# Fitting a nanobody to a Lactobacillus S-layer protein

A leucine sits in a loop of the target, an S-layer protein C-terminal domain-containing protein from Lactobacillus, and several side chains of our starting nanobody gather around it. Every structure and binding effect here is a computational prediction, with no experiment behind it.

The target sequence: MPRGKNTITLRNIAYPYNSKGNRISNYLGFNCIKKGTVLNYYGTKKINGKMYYDIGNGAYVNITDVEKITNK

The starting nanobody: QVQLQESGGGLVQAGGSLRLSCAASGGISSINVMAWFRQAPGKAREFAAGIKIRSGSTDYEDSVKGRFTISRDNAKNTMYLQMNSLKPEDTAVYYCAAVTLYKDPSTGLYILTEYWGKGTQVTVSS

A model of the two together, with the target as the first chain:
């Protein structure tokens, strides 16, 4: 959505998870997301007691893999 | 700035085949990955097949492995999805996606940008 960016920056290589907390082997053609990647996020979700950012397309990234949050 | 246009959807009987095409234009030299996603009625959009542009390496959702083949014609900037042995559960809107990964020289960060087509309907009758 182009009206502003809610973004995160990854501090580590990060693995995408589904809403049940199981690792997704493929997110947009990637099995993992490299350190220093800036992604849009669309909210947060608690999964099995841990907090995740919703990065869209059914994928979530653990907040422990995030270094920066940029909101507009 | 990437524009994507899908074609090749339609109605087909179970066991049949279709080939989807996705023509890319605009800033196509920056594309790292192209992929097909699909969205069945009332469900989330989910990955079906992907291809890394530089290496040509492919990956598939388990439910389509052995039946679907993703390929790309670099000269035409067109990605294809050959869908064989189609089943009613393959019924969905199929979306072409392209992903660019840009390293900003001022920050050293990678900016991941997604581009999506409008989708093409595939309906598989039993």
């Amino acid at each position: 959505m182009p009206r502003g960016k809610n973004t995160i920056t990854l501090r580590n290589i990060a693995y995408p998870y589904n809403s049940k907390g199981n690792r997704i082997s493929n997110y947009l053609g990637f099995n993992c997301i490299k350190k220093g990647t800036v992604l849009n996020y669309y909210g947060t979700k608690k999964i099995n007691g841990k907090m995740y950012y919703d990065i869209g397309n059914g994928a979530y990234v653990n907040i422990t893999d995030v270094e920066k949050i940029t909101n507009k | 700035q990437v524009q994507l246009q899908e074609s090749g959807g339609g109605l087909v009987q179970a066991g049949g085949s279709l080939r989807l095409s996705c023509a890319a234009s605009g800033g196509i030299s920056s594309i790292n990955v192209m992929a097909w996603f699909r969205q069945a009625p009332g469900k989330a959009r989910e990955f079906a097949a992907g291809i890394k542009i530089r290496s040509g390496s492919t990956d598939y959702e388990d439910s389509v492995k052995g039946r679907f083949t993703i390929s790309r014609d670099n000269a035409k900037n067109t990605m294809y999805l050959q869908m064989n042995s189609l089943k009613p559960e393959d019924t969905a809107v199929y979306y072409c996606a392209a992903v660019t990964l840009y390293k900003d020289p001022s920050t050293g960060l990678y900016i991941l940008t997604e581009y999506w087509g409008k989708g093409t309907q595939v309906t598989v009758s039993s």

Numbering runs sequentially along each chain, without an antibody scheme. That leucine is the target's Leu28, in a loop with Asn26, Tyr27, Gly29 and Phe30. Nearby, the nanobody's third binding loop, CDR3, pairs backbone to backbone with the target strand running from Gly36 to Leu39. Each round mutates the nanobody and compares the result with the working design, the best so far.

## CDR3 along the strand and loop

True or false: p.Leu109Met/p.Tyr110Phe would cost some predicted binding? True, the model loses binding. In CDR3, Leu109 lies against the target's Thr9, Gly36 and Val38, while Tyr110 touches Lys34 and Thr37 and makes backbone hydrogen bonds to the strand. The mutations look mild, yet the variant has no reliable placement, and we cannot blame either alone.

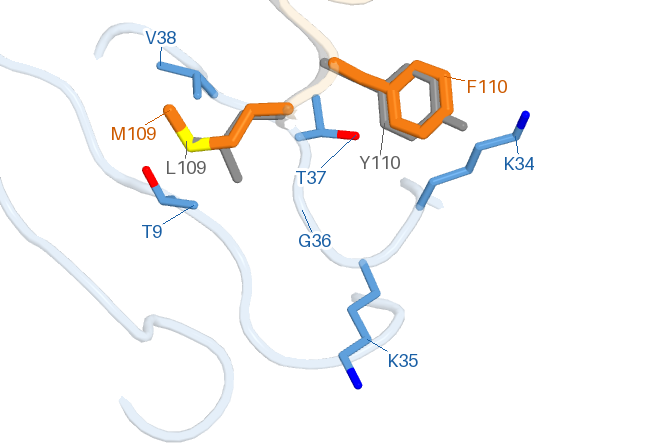
The site of p.Leu109Met/p.Tyr110Phe with target Thr9 and Lys34 to Val38; in close-ups, old side chains are gray, new ones orange and target residues blue. Only one of the repeated predictions is pictured each time, with dashes for its possible hydrogen bonds; the text follows the consensus of the predictions, so the two can differ.

How would you describe the impact of p.Glu114Ile? Negative, the prediction says. Glu114 of CDR3 hydrogen-bonds to the target's Tyr27 and Asn57 and rests on Leu28. Isoleucine's side chain cannot make those bonds, which may be why no dependable pose emerges.

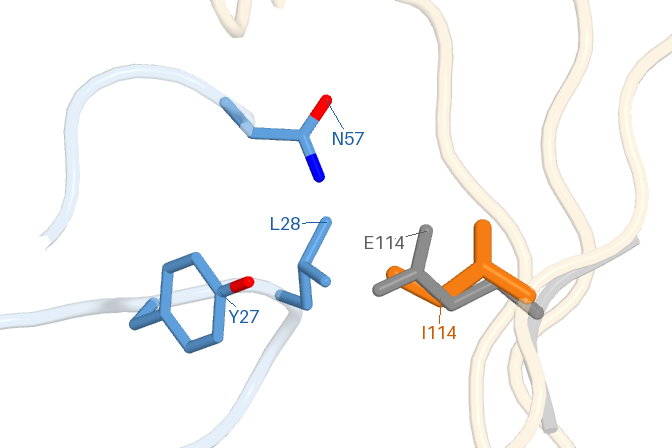
The site of p.Glu114Ile with target Tyr27, Leu28 and Asn57.

Does the p.Leu112Trp variant bind less well than the working design? No, it is predicted to bind far better. Leu112 of CDR3 touches the target's Thr37 and Leu39 and bonds to the Val38 backbone. Tryptophan keeps all this and also reaches Tyr27, Leu28, Phe30 and Ile33, so its broad ring seems to fill a hydrophobic space between strand and loop. We carry it forward.

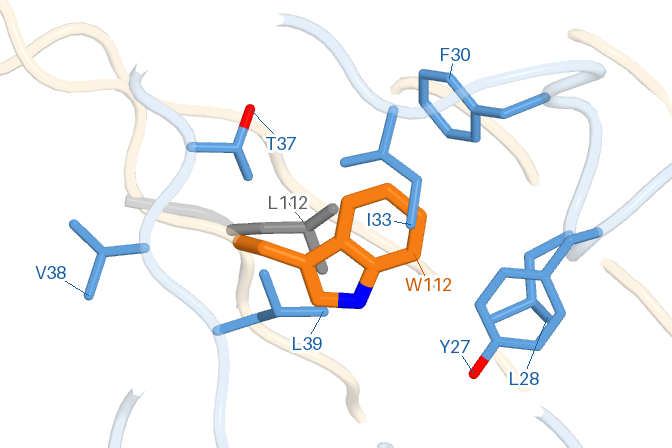
The site of p.Leu112Trp with target Tyr27, Leu28, Phe30, Ile33 and Thr37 to Leu39.

Would p.Val99Trp help or hurt? It hurts predicted binding badly. Val99, early in CDR3, nestles against the target's Leu28 and Phe30. With tryptophan the complex cannot be placed with confidence, perhaps because the ring is too bulky here.

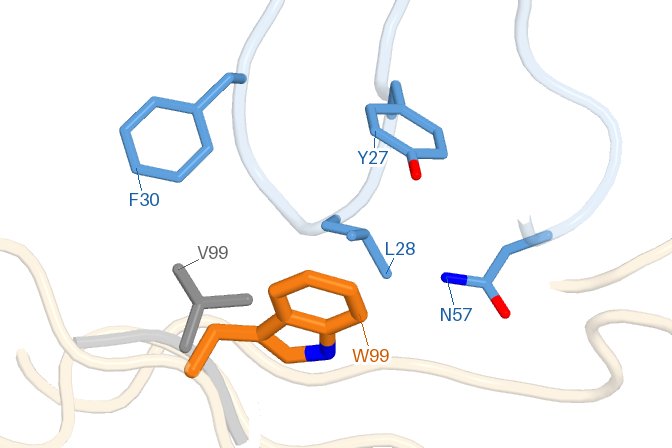
The site of p.Val99Trp with target Tyr27, Leu28, Phe30 and Asn57.

True or false: p.Val99Leu would weaken the modelled interaction? False; predicted binding is retained. Leucine, also branched and nonpolar, meets the same target residues, Leu28 and Phe30. With no clear gain, valine stays.

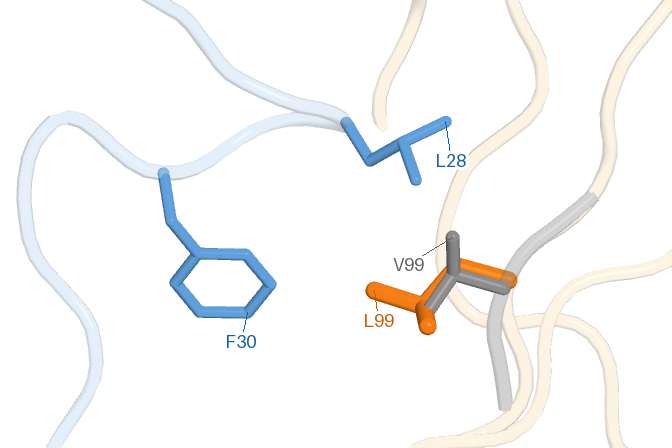
The site of p.Val99Leu with target Leu28 and Phe30.

What impact would you expect from p.Ile111Met/p.Glu114Ser? A strongly negative one, by the computation. In CDR3, Met111 keeps isoleucine's contact with the target's Val38 and adds Met1 and Pro2, while the nanobody's Tyr102 also reaches Met1. But Ser114 gives up the hydrogen bond to Asn57 and only grazes Leu28, which Trp112 also leaves. Losing glutamate is a plausible cause, given the isoleucine result, though the pair does not isolate it.

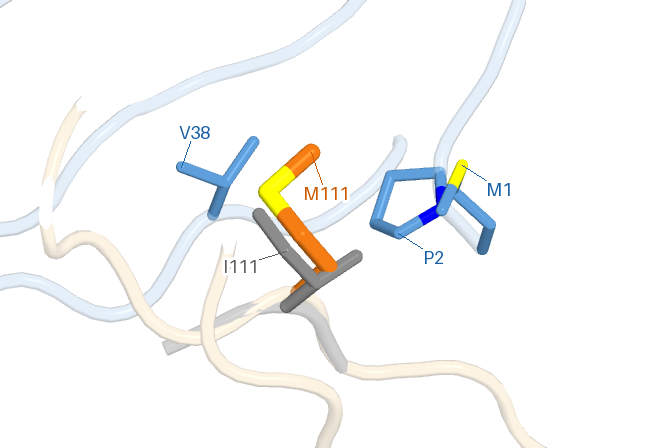
The site of p.Ile111Met with target Met1, Pro2 and Val38.

## CDR2 beside the loop

Does p.Asp59Phe leave the nanobody binding less well? No, the model has it binding better. Asp59 of CDR2 touches and hydrogen-bonds to the target's Asn26. Phenylalanine gives up the bond but spreads across Asn26, Leu28 and Gly29, while Trp112 and Glu114 lose touch with Leu28. Covering this surface is apparently worth more than the polar bond, and Phe59 joins the working design.

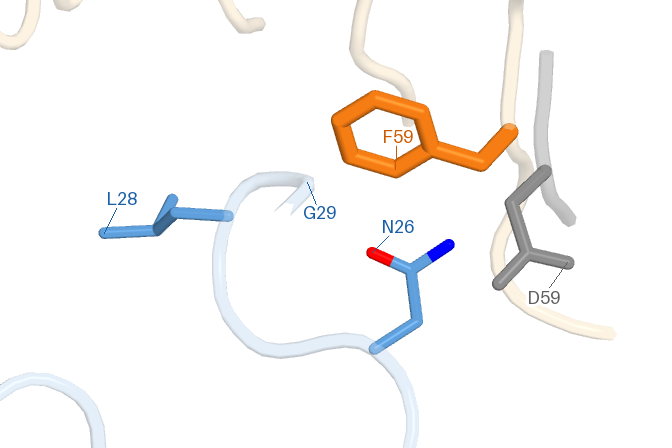
The site of p.Asp59Phe with target Asn26, Leu28 and Gly29.

## The span of CDR3, and CDR1

Would p.Leu101Ile/p.Tyr110Glu help the interaction or hurt it? It hurts greatly, as modelled. CDR3's Leu101 only brushes the target's Phe30 and Thr37, and isoleucine brushes just Phe30. Glu110 forms a salt bridge with Lys34 but loses the Thr37 contact and the backbone bond to Gly36, and the nanobody's Val33 leaves Leu28. The salt bridge may not repay weaker strand pairing, though either mutation could be responsible.

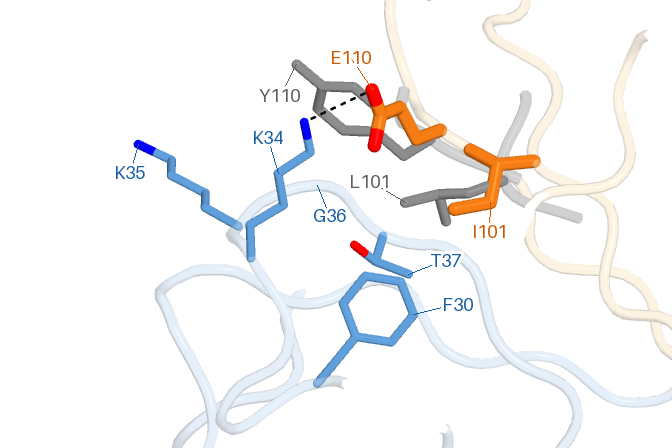
The site of p.Leu101Ile/p.Tyr110Glu with target Phe30 and Lys34 to Thr37.

True or false: p.Tyr110Thr would cost binding? False; it holds about level in the prediction. Threonine drops tyrosine's packing against the target's Lys34 and Thr37 but keeps the backbone bonds to Gly36 and Val38, and neighbouring Leu109 picks up Thr9. The backbone seems to matter more than the ring here. We keep tyrosine.

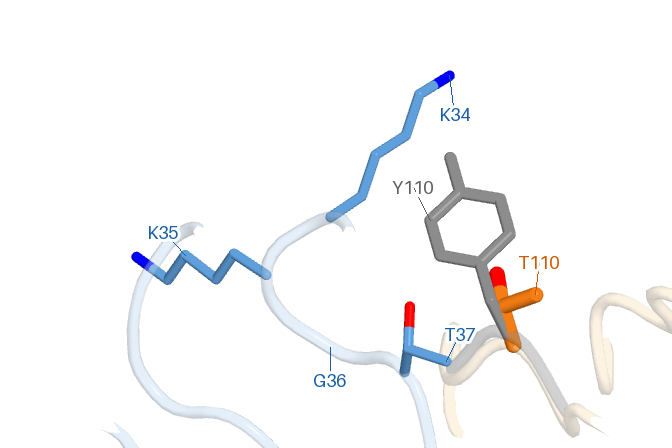
The site of p.Tyr110Thr with target Lys34 to Thr37.

How would you rate the impact of p.Ser106Arg? Negligible, most likely, going by the model. Neither serine nor arginine at this CDR3 position makes lasting contact with the target, and the working design is unchanged.

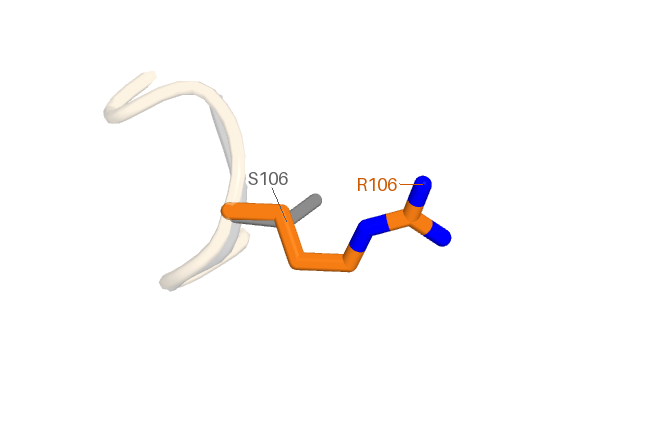
The site of p.Ser106Arg, with no target residue near enough to draw.

Does the p.Ala35Leu/p.Ser106Arg variant bind less well? No, its computed binding is better. Ala35 of CDR1 hardly reaches the target's Leu28, whereas leucine packs against it, although framework Phe37 loses contact with Asn57. Arg106 still stays clear of the target and made no difference alone, so the credit probably goes to Leu35 closing a gap. Both mutations go forward.

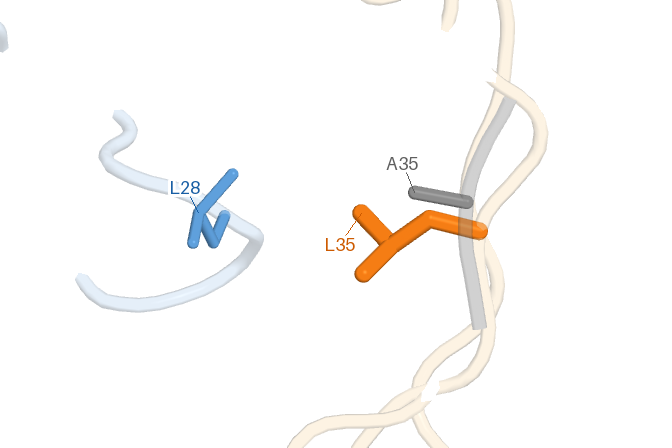
The site of p.Ala35Leu with target Leu28.

Is p.Asn32Leu/p.Leu101Phe a help or a hindrance? A hindrance to predicted binding. In CDR1, Leu32 settles on the target's Phe30, which asparagine only skimmed. Position 101 moves from Phe30 to Lys34 and Thr37, and Leu109 gains Thr9. These contacts do not explain the decline or single out either mutation.

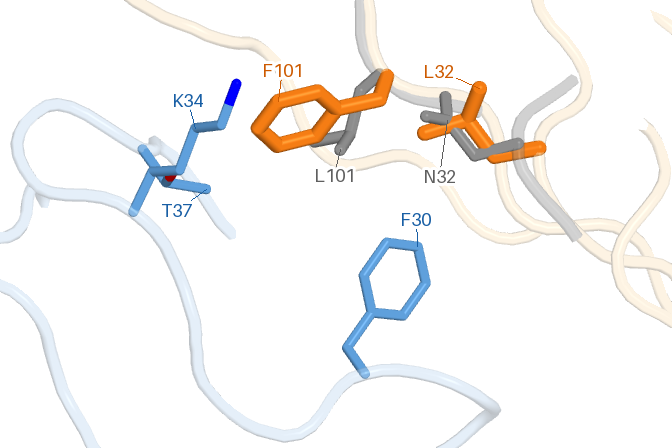
The site of p.Asn32Leu/p.Leu101Phe with target Phe30, Lys34 and Thr37.

True or false: p.Val99Met would lower predicted binding? True, and sharply. Valine rests on the target's Leu28, while methionine leaves no trustworthy pose. Leucine was tolerated, albeit before Leu35 and Phe59 arrived, so a compact, branched shape may matter as well as hydrophobicity.

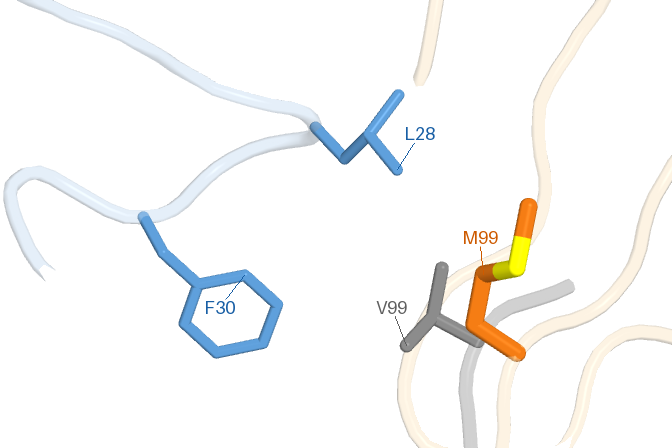
The site of p.Val99Met with target Leu28 and Phe30.

How would you describe the effect of p.Leu109Phe? Negligible, as computed. The ring keeps leucine's contacts with the target's Gly36 and Val38 and adds Thr9, while Val99 slips off Leu28. There seems to be room here but little reward for filling it, so leucine stays.

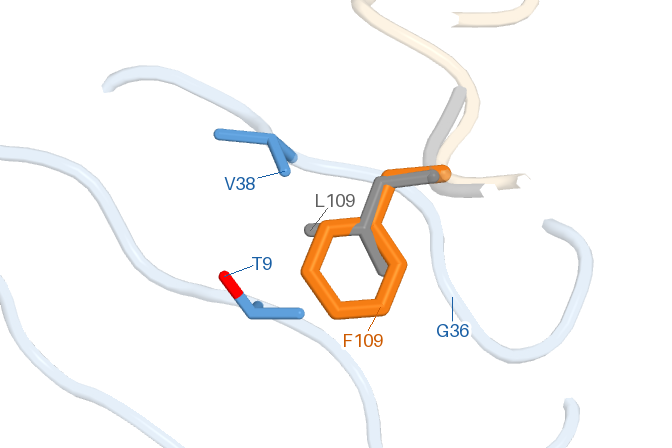
The site of p.Leu109Phe with target Thr9, Gly36 and Val38.

Does p.Leu109Tyr/p.Trp112Leu bind less well than the working design? Yes, far less well in the model. Tyr109 adds contact with the target's Thr9 and a hydrogen bond to Glu67. Leu112 holds the strand but no longer reaches Tyr27, Phe30 or Ile33, and Phe59 leaves Leu28 as Glu114 regains it. Tryptophan's earlier gain makes its removal the likelier cause, though Tyr109 is untested alone.

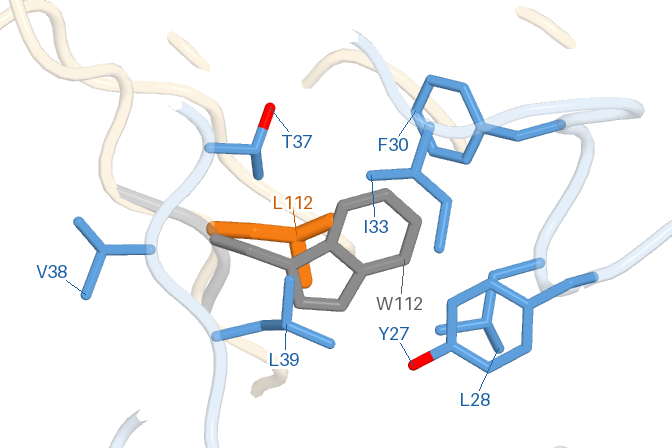
The site of p.Trp112Leu with target Tyr27, Leu28, Phe30, Ile33 and Thr37 to Leu39.

## Around the target's Leu28

Would p.Leu35Ala/p.Phe59Asp help or hurt? Hurt, and the predicted loss is large. Ala35 falls short of the target's Leu28, and Asp59 recovers its hydrogen bond to Asn26 but uncovers Leu28 and Gly29. Trp112 returns to Leu28 and Leu109 to Thr9, evidently without compensating. This agrees with the earlier gains at both positions.

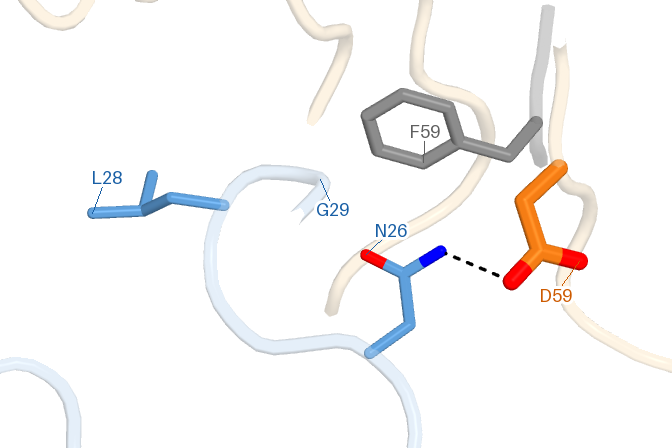
The site of p.Phe59Asp with target Asn26, Leu28 and Gly29.

True or false: p.Phe59Trp would give up some binding? False; modelled binding is about the same. Tryptophan covers the target's Asn26, Leu28 and Gly29 as phenylalanine does, so either ring appears sufficient. Phenylalanine stays.

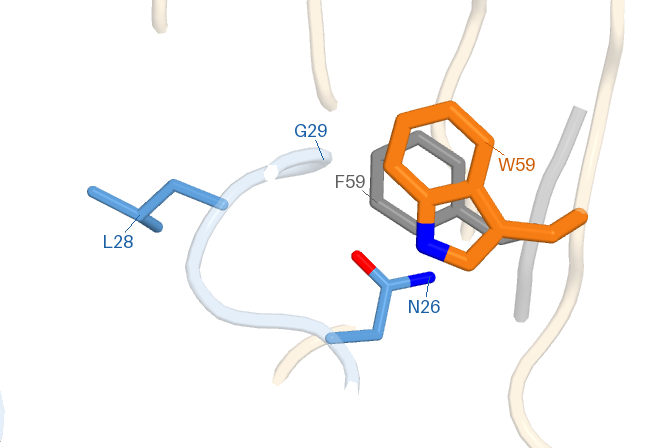
The site of p.Phe59Trp with target Asn26, Leu28 and Gly29.

What is the likely impact of p.Val99Gly? Strongly negative, in the prediction. Glycine removes the side chain that meets the target's Leu28, and no convincing pose remains. It may leave a cavity or loosen CDR3, so too little bulk seems as harmful as too much.

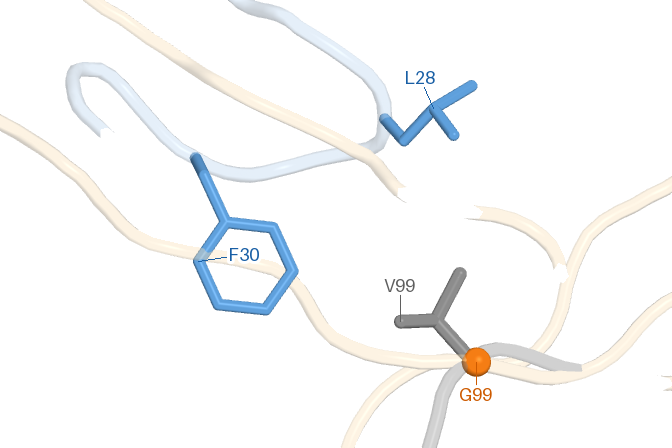
The p.Val99Gly variant laid onto the earlier design's pose, with target Leu28 and Phe30.

Does the p.Phe59Gly variant bind less well? Yes, less well by the computation. Glycine keeps none of the ring's contacts with the target's Asn26, Leu28 and Gly29. Trp112 and Glu114 regain Leu28 and Leu109 reaches Thr9, but that apparently cannot replace an aromatic cover.

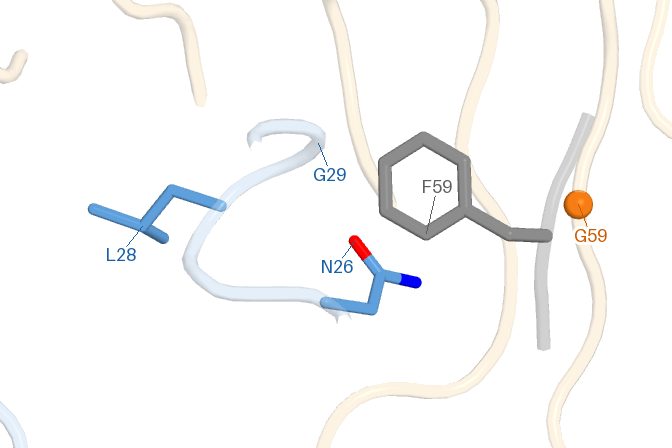
The site of p.Phe59Gly with target Asn26, Leu28 and Gly29.

## What the target wants

The best design carries p.Ala35Leu/p.Asp59Phe/p.Ser106Arg/p.Leu112Trp. Its interface is modelled with confidence, and it is predicted to bind far better than the start.

Its sequence: QVQLQESGGGLVQAGGSLRLSCAASGGISSINVMLWFRQAPGKAREFAAGIKIRSGSTFYEDSVKGRFTISRDNAKNTMYLQMNSLKPEDTAVYYCAAVTLYKDPRTGLYIWTEYWGKGTQVTVSS

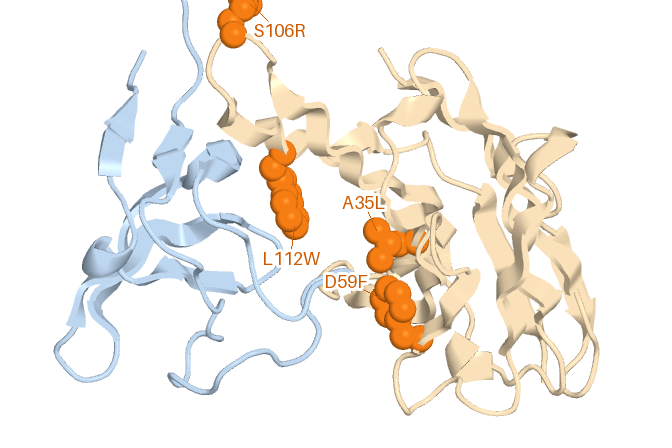
The whole final complex, with the target pale blue, the nanobody pale orange and side chains that differ from the start as orange spheres.

The predictions favor a close nonpolar enclosure around the target's Leu28, built from the nanobody's Leu35, framework Phe37, an aromatic ring at 59 and a compact branched residue at 99. They favor tryptophan at 112, spanning the target's Tyr27, Phe30, Ile33, Thr37 and Leu39. They also favor keeping the backbone bonds from positions 110 and 112 to the target's strand, and Glu114 for its hydrogen bond to Asn57.

The nanobody's side chains at 106, 109 and 110 allow some freedom. The models argue against shrinking 35, 59 or 112, against glycine, methionine or tryptophan at 99, and against isoleucine at 114. New polar bonds at the edge of the site do not rescue the variants that gain them, so the predictions favor securing the packing and strand pairing first.